Side-chain changes in a nanobody against a DUF3168 protein

The target was a DUF3168 domain-containing protein, or one domain of it: MGAEEAITTALNSFFTMFDVPVYPEDSVPPGSSLPYITVKLVIPKGFDESSTFHARLWYPVDGGKLPLIRKADEIRAAIGDWLTIECEGGAILLCAGNPWAQPMGNPPEKYLCTYLIFDVTSFVV

The starting binder was a nanobody: QLQLVESGGGLVQAGGSMRLSCAASRNIFDYIMGWHRQAPGKQRELVAKIVDEHAVYADSVKGRFTISRDNTKNTVYLQMNSLKVEDTAVYYCAALNISGRPRYWGQGTQVTVSS

Structure prediction before any mutation:
Amino acid sequence: MGAEEAITTALNSFFTMFDVPVYPEDSVPPGSSLPYITVKLVIPKGFDESSTFHARLWYPVDGGKLPLIRKADEIRAAIGDWLTIECEGGAILLCAGNPWAQPMGNPPEKYLCTYLIFDVTSFVV
Amino acid sequence: QLQLVESGGGLVQAGGSMRLSCAASRNIFDYIMGWHRQAPGKQRELVAKIVDEHAVYADSVKGRFTISRDNTKNTVYLQMNSLKVEDTAVYYCAALNISGRPRYWGQGTQVTVSS
């Protein structure tokens, strides 16, 4: 397994911890129910490089913003100052970006959305 | 402010070994620690980095160099074995932020490998 595949697998596995379906940003199946998370990964390419990527939390409007905010807080807490994620060939370090969370512009009244921003540093050989 | 001081450099024959030390002025637990080197006329390059138990190395030094740290002494080491003339450089200890970018640098120590 190559380094990019190992890092991608580790990051996708991290997002499965939060009891919300996870999809690649461009691959949400038709008819998928809210809430869900979409992820647009950017993988560090070199030994001495890091990357920034984002995920989006998609929530129904019915409960207001609080369930979305709580989920963002849950993910932030799971990272802490930094999170080491073991993977094939080593590990990666996952950090919350700065700013951590940004609301998306006003979509149709059927959903709420927020961006979460992440930094990744590779320790994969 | 974190201060880093390298020691252990000098002259060594090809095939020999050398151990560099980097003493930090305070706790280094919250940093990725790294060794960089700069050969004459070349850009400074990352040689090795370590966080917790995980260490990674540039391809040119894999199997020959080992980075380690002793948090109780706030010290990082670079054990260099099977040295080559191409390893001749000034070696710098660095404390990297969590995103992997150098935040603090030592003054450097010269390593010269003679044939």
């Amino acid at each position: 397994m190559g380094a990019e595949e190992a890092i991608t697998t580790a990051l996708n596995s991290f997002f499965t911890m939060f009891d919300v379906p996870v999809y690649p940003e461009d691959s949400v199946p038709p008819g998928s129910s809210l809430p869900y998370i979409t992820v647009k990964l950017v993988i560090p390419k070199g030994f001495d490089e890091s990357s920034t990527f984002h995920a989006r939390l998609w929530y129904p409007v019915d409960g207001g913003k609080l369930p979305l905010i709580r989920k963002a807080d849950e993910i932030r807490a799971a990272i802490g100052d930094w999170l080491t994620i073991e993977c094939e060939g080593g590990a990666i370090l996952l950090c919350a970006g700065n700013p951590w969370a940004q609301p998306m512009g006003n979509p149709p009244e059927k959903y709420l959305c927020t961006y979460l921003i992440f930094d990744v540093t590779s320790f994969v050989v | 402010q974190l201060q880093l001081v390298e020691s252990g450099g000098g002259l060594v024959q090809a095939g020999g070994s050398m151990r560099l030390s980097c003493a930090a002025s305070r706790n280094i637990f919250d940093y990725i620690m790294g060794w960089h080197r700069q050969a004459p006329g070349k850009q400074r390059e990352l040689v090795a980095k370590i966080v917790d138990e995980h260490a990674v190395y540039a391809d040119s030094v894999k199997g020959r160099f080992t980075i380690s740290r002793d948090n109780t002494k706030n010290t990082v080491y670079l054990q260099m074995n099977s040295l080559k003339v191409e390893d001749t450089a000034v070696y710098y200890c660095a404390a990297l932020n969590i995103s992997g970018r150098p935040r603090y640098w030592g003054q450097g120590t010269q390593v010269t490998v003679s044939s």

The site was a patch of target strands and loops, with hydrophobic Phe47, Trp82, Leu93, Cys95 and Phe123 among polar neighbours. The nanobody met it with all three complementarity-determining regions (CDRs) and framework residue Leu46. Numbering is sequential along each chain, not an antibody scheme.

Every verdict on binding here came from computed structures and scores, not experiments. Each round mutated the baseline, the best nanobody so far, and mutations were carried forward only where stated.

Round 1 combined Ile32Leu in CDR1, Val51Gly in CDR2 and Ile98Leu in CDR3. Ile32 and Val51 had rested on target Leu93 and Phe123, with Val51 also reaching Trp82, while Ile98 lay against target Trp82 and Cys95. Computed binding went down. No reliable pose emerged; glycine may have left a hydrophobic gap, but the mutations could not be judged separately.

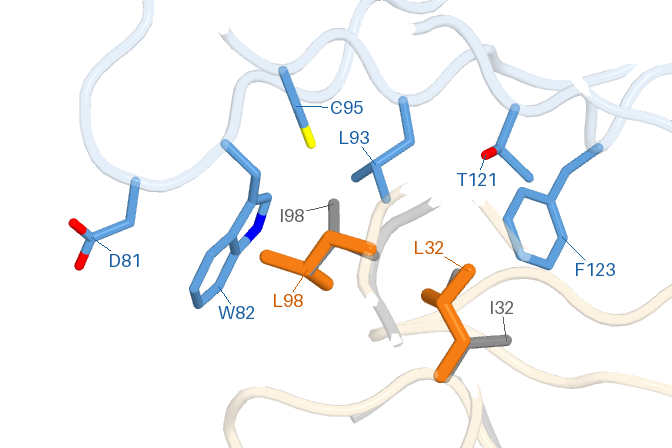
Ile98Leu and Ile32Leu are shown with old side chains gray, new ones orange, and target residues, including Trp82, Leu93 and Phe123, blue. The close-ups each come from a single predicted structure, whose polar contacts are dashed; a bond that most other predictions lack is treated as absent in the text.

Round 2 tried Ile50Met, at a CDR2 residue that only grazed target Phe123. Computed binding stayed about level. Methionine remained just as peripheral, which probably explained the indifference.

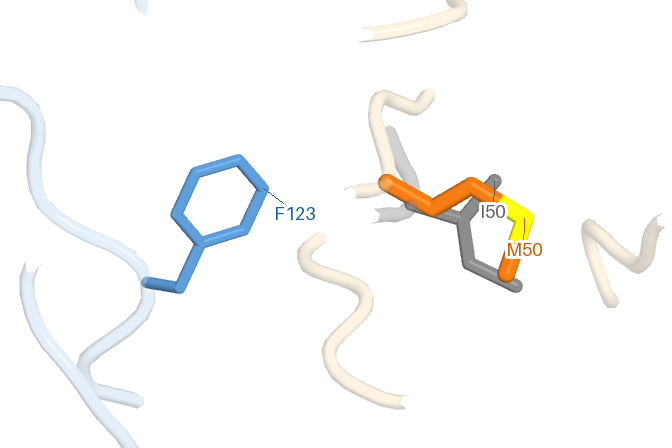
Ile50Met is shown near target Phe123.

Round 3 paired Ile32Val with Ser99Gly. Ile32 had touched target Leu93 and Phe123, and the backbone of Ser99, in CDR3, had hydrogen-bonded to target Ser50. The pair was far inferior by the score and could not be placed with confidence. Shorter reach at 32 or a floppier CDR3 could have contributed.

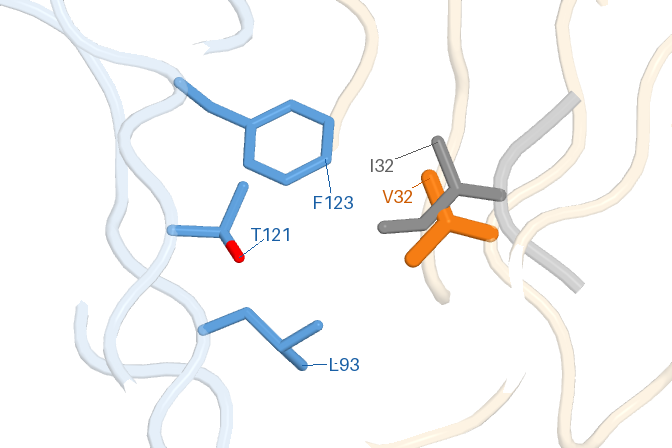
Ile32Val appears beside target Leu93, Thr121 and Phe123.

Round 4 brought Val51Ile, Ile98Thr and Ser99Asp, changing the residues against target Trp82 and the one bonded to target Ser50. Computed binding fell, leaving the pose uncertain. Threonine may have been too polar for the patch, or aspartate unwelcome near target Asp119.

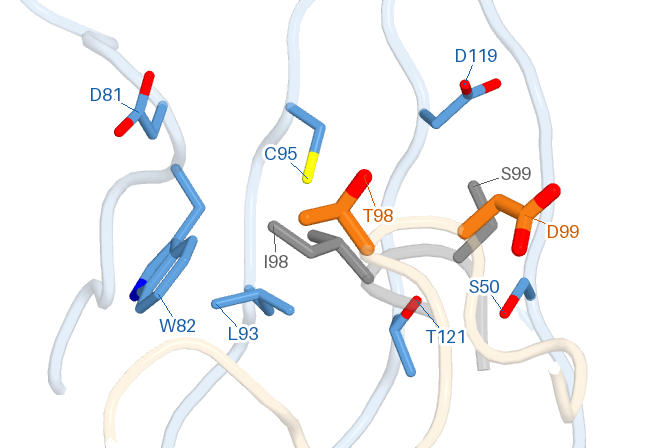
Ile98Thr and Ser99Asp are drawn with target Ser50, Trp82, Cys95 and Asp119.

Round 5 made Lys49Tyr and Ser99Asn. Lys49, in CDR2, had lain against target Phe123 and hydrogen-bonded to the backbone of target Phe47 and Ser122, while Ser99 held target Ser50. Computed binding went down steeply, with no dependable pose. Tyrosine probably could not reproduce lysine's bonds, although the asparagine may also have mattered.

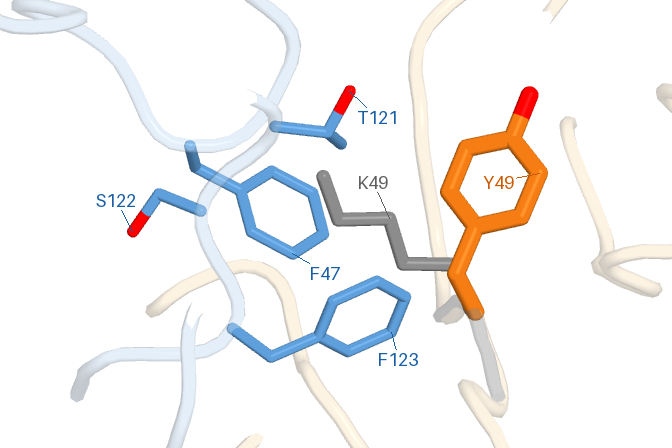
Lys49Tyr is overlaid on the earlier pose, near target Phe47, Ser122 and Phe123.

Round 6 joined Val51Ile, Asp52Phe and Ile98Val. Val51 and Ile98 had both met target Trp82, whereas Asp52, in CDR2, scarcely reached target Thr84. By the score, this variant was far inferior. Its placement was too uncertain for contacts to explain why.

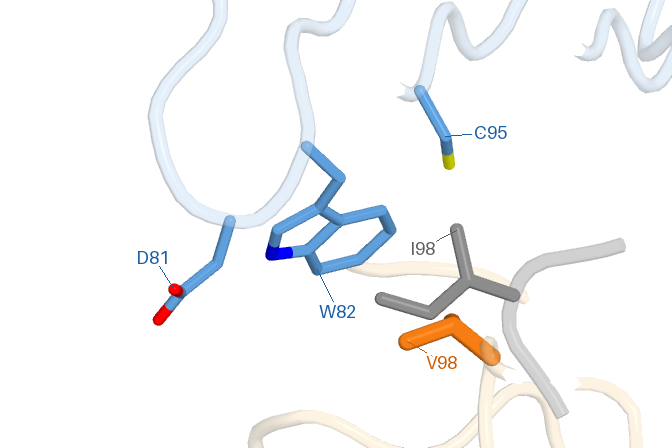
Ile98Val is overlaid on the earlier pose, beside target Asp81, Trp82 and Cys95.

Round 7 introduced Ile50Val, Asp52Glu and Ser99Arg. The first two positions had only brushed target Phe123 and Thr84, and Ser99 had its backbone bond to target Ser50. Computed binding went up, and all three mutations entered the baseline. Val50 stayed marginal, but Glu52 hydrogen-bonded to target Trp82 and Thr84. Arg99 lay against target Cys95, bonded to the backbone of Ala96 and formed a salt bridge with Asp119. The longer side chains plausibly reached partners the shorter ones could not, though no mutation could be credited alone.

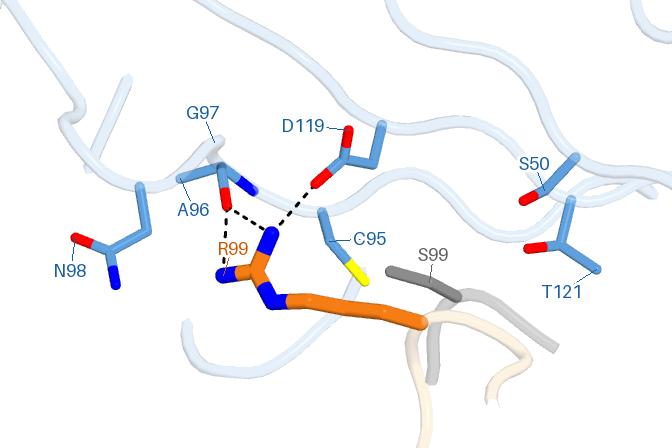
Ser99Arg is shown with target Ser50, Cys95, Ala96 and Asp119.

Round 8 tested Phe29Ile in CDR1, where the ring had lightly touched target Trp82. The result was inferior by the score. Isoleucine touched Trp82 just as lightly, but binder His54 lost its hydrogen bond to target Glu86, and binder Arg99 lost its links to target Ala96 and Asp119 and approached the like-charged target Arg76. Despite some added CDR2 packing, this suggested that the ring helped position the loops.

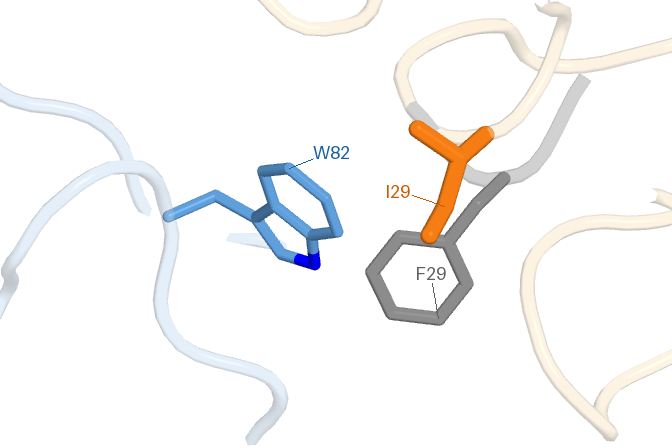
Phe29Ile appears next to target Trp82.

Round 9 made Lys49Arg, replacing the lysine bonded to the backbone of target Phe47 and Ser122. Computed binding dropped sharply, and no trustworthy pose remained. Because arginine kept the positive charge, the size and geometry of lysine's tip seemed to matter.

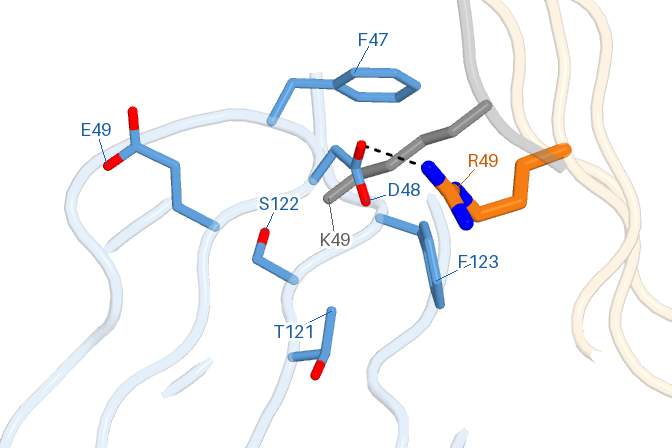
Lys49Arg is drawn among target Phe47, Asp48, Ser122 and Phe123.

Round 10 combined Ile32Leu, Tyr57Arg and Ile98Leu. Between them, the isoleucines had covered target Trp82, Leu93, Cys95 and Phe123, while Tyr57 in CDR2 skimmed target Phe47. Computed binding went down. The leucines kept the same partners and Arg57 stayed peripheral. The backbone of Leu98 gained a hydrogen bond to target Thr121, and binder Arg99 traded its bond to target Ala96 for one to Thr52. These contacts did not clearly explain the decline.

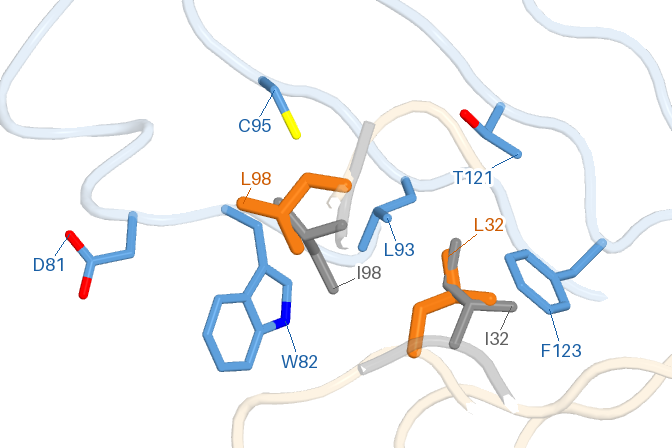
Ile98Leu and Ile32Leu are shown against target Trp82, Leu93, Cys95 and Phe123.

Round 11 tried His54Phe in CDR2. Histidine had hydrogen-bonded to target Glu86 and leaned on Ala91 and Phe123. The variant was comparable by the score, so the baseline stood. Phenylalanine spread across target Thr84, Glu86, Gly90, Ala91 and Phe123, perhaps offsetting the lost hydrogen bond and a lost contact between binder Asp30 and target Trp82.

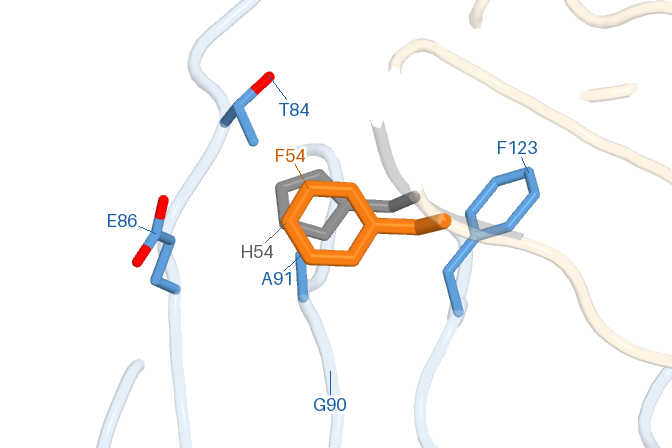
His54Phe appears with target Thr84, Glu86, Ala91 and Phe123.

Round 12 paired His54Asn with Ile98Met, replacing the partner of target Glu86 and the residue on target Trp82, Leu93 and Cys95. The pair proved superior by the score and joined the baseline. Asn54 touched only target Phe123, and Met98 rested on target Trp82 and Leu93. With no new partners to explain the gain, flexible methionine may have fitted better, but this round alone could not show that.

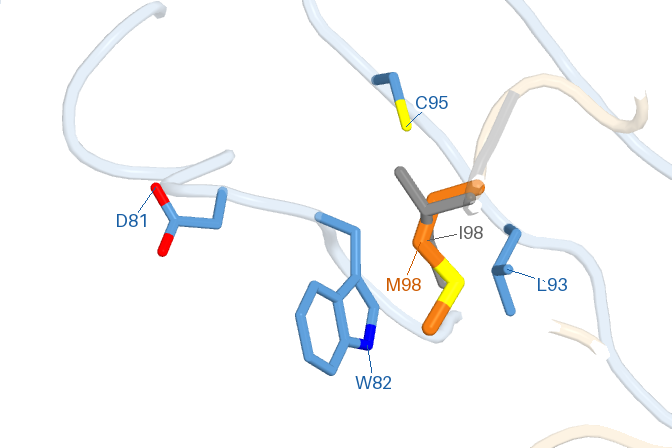
Ile98Met is drawn beside target Trp82, Leu93 and Cys95.

Round 13 applied Met98Ile, exchanging the methionine on target Trp82 and Leu93 while keeping binder Asn54. Computed binding went far down, and the pose became unreliable. This isolated methionine's value alongside Asn54: its unbranched chain probably settled where isoleucine, branched near the backbone, fitted less easily.

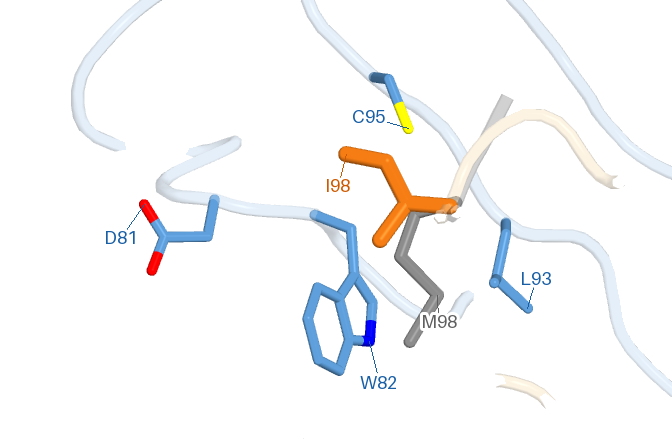
Met98Ile is drawn beside target Trp82, Leu93 and Cys95.

Round 14 tested Glu52Phe, at the residue hydrogen-bonded to target Trp82 and Thr84. It was far inferior by the score. No convincing pose was found, but a phenyl ring cannot make those bonds, and its bulk may have been hard to accommodate.

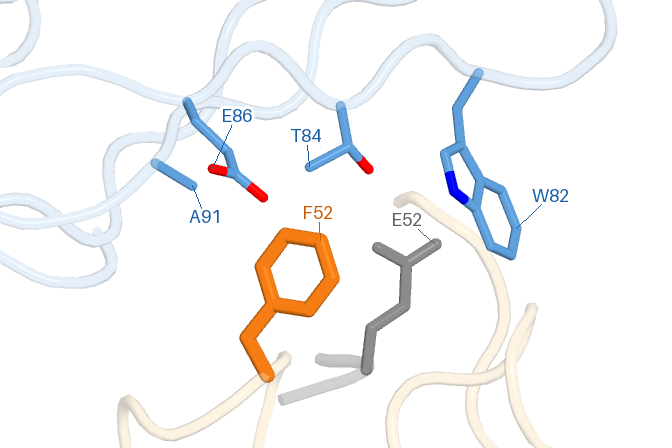
Glu52Phe is shown near target Trp82, Thr84 and Glu86.

Round 15 made Ile32Val alone, shortening the side chain on target Leu93 and Phe123. Computed binding fell. Valine kept Phe123 but no longer reached Leu93, suggesting that isoleucine's extra carbon helped span them.

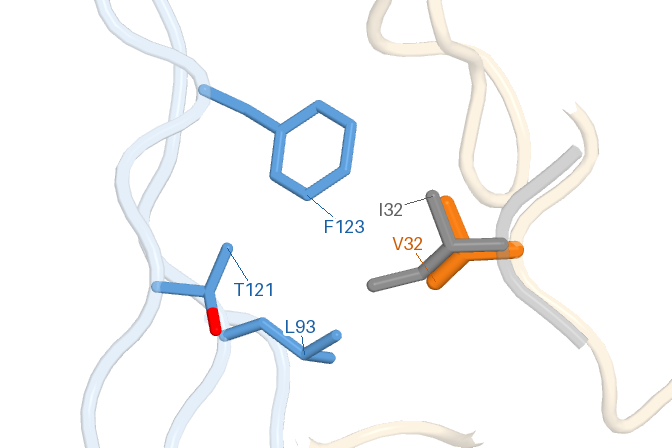
Ile32Val appears with target Leu93, Thr121 and Phe123.

Round 16 combined Ile32Arg with Ala58Leu. Ile32 had spanned target Leu93 and Phe123, and Ala58 in CDR2 had sat against target Phe47. Computed binding went down heavily, without a credible pose. A charge on the hydrophobic patch, crowding at Phe47, or both could have been responsible.

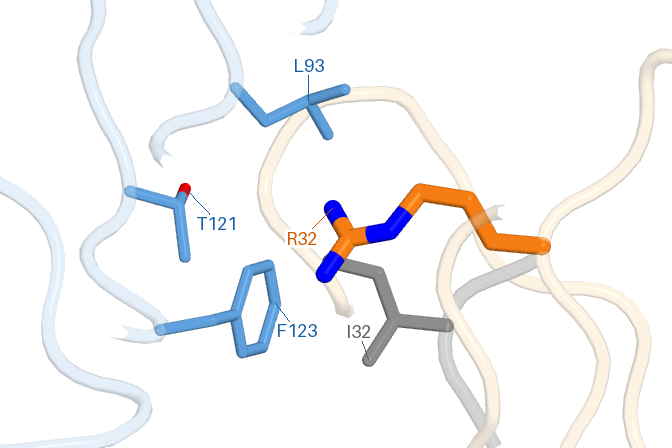
Ile32Arg is drawn near target Leu93, Thr121 and Phe123.

Round 17 made Asn54His, where asparagine had touched only target Phe123. This was superior by the score and became the baseline. Histidine regained the hydrogen bond to target Glu86 and nestled against Gly90, Ala91 and Phe123, while binder Glu52 added packing on target Thr84. The gain in round 12 had therefore probably come despite the asparagine.

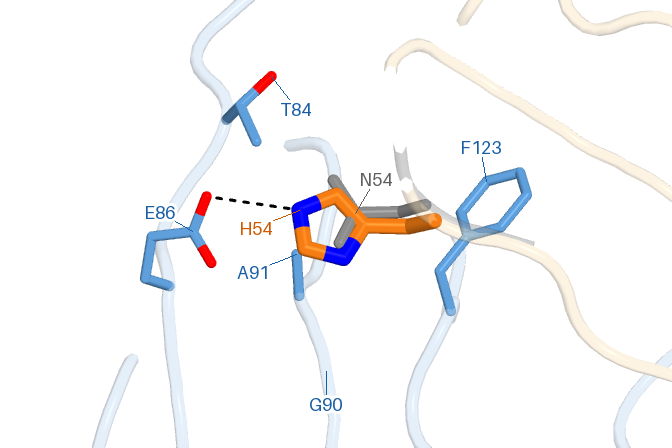
Asn54His is shown among target Glu86, Gly90, Ala91 and Phe123.

The best design overall carried Ile50Val, Asp52Glu, Ile98Met and Ser99Arg, had a confidently predicted interface, and was far superior to the start by the score: QLQLVESGGGLVQAGGSMRLSCAASRNIFDYIMGWHRQAPGKQRELVAKVVEEHAVYADSVKGRFTISRDNTKNTVYLQMNSLKVEDTAVYYCAALNMRGRPRYWGQGTQVTVSS

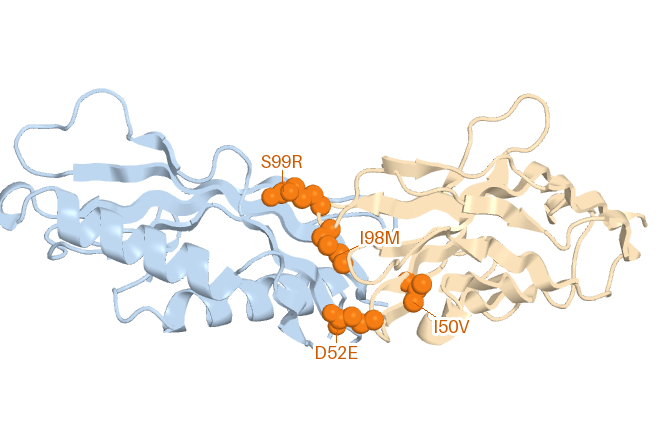
The final complex shows the target in pale blue and the binder in pale orange, with side chains that differ from the start as orange spheres.

Against this target, the predictions favored a closely fitted hydrophobic centre. Binder Ile32 and Val51 covered target Leu93 and Phe123, and unbranched Met98 lay on target Trp82 and Leu93. Binder Phe29 and Asp30 also met Trp82, while binder Leu46, Val56 and Ala58 surrounded target Phe47.

Around that centre, they favored polar binder side chains with suitable reach: Lys49 for the target backbone at Phe47 and Ser122, Glu52 for target Thr84, His54 for target Glu86, and probably Arg99 for target Asp119. Binder position 50 tolerated other hydrophobic residues, and phenylalanine roughly matched histidine at 54.

Single mutations argued against isoleucine at 29, valine at 32, arginine at 49, phenylalanine at 52, asparagine at 54 and, at least alongside that asparagine, isoleucine at 98. Several of these preserved charge or hydrophobicity, so predicted binding appeared to depend on a side chain's length and shape as well as its chemical class.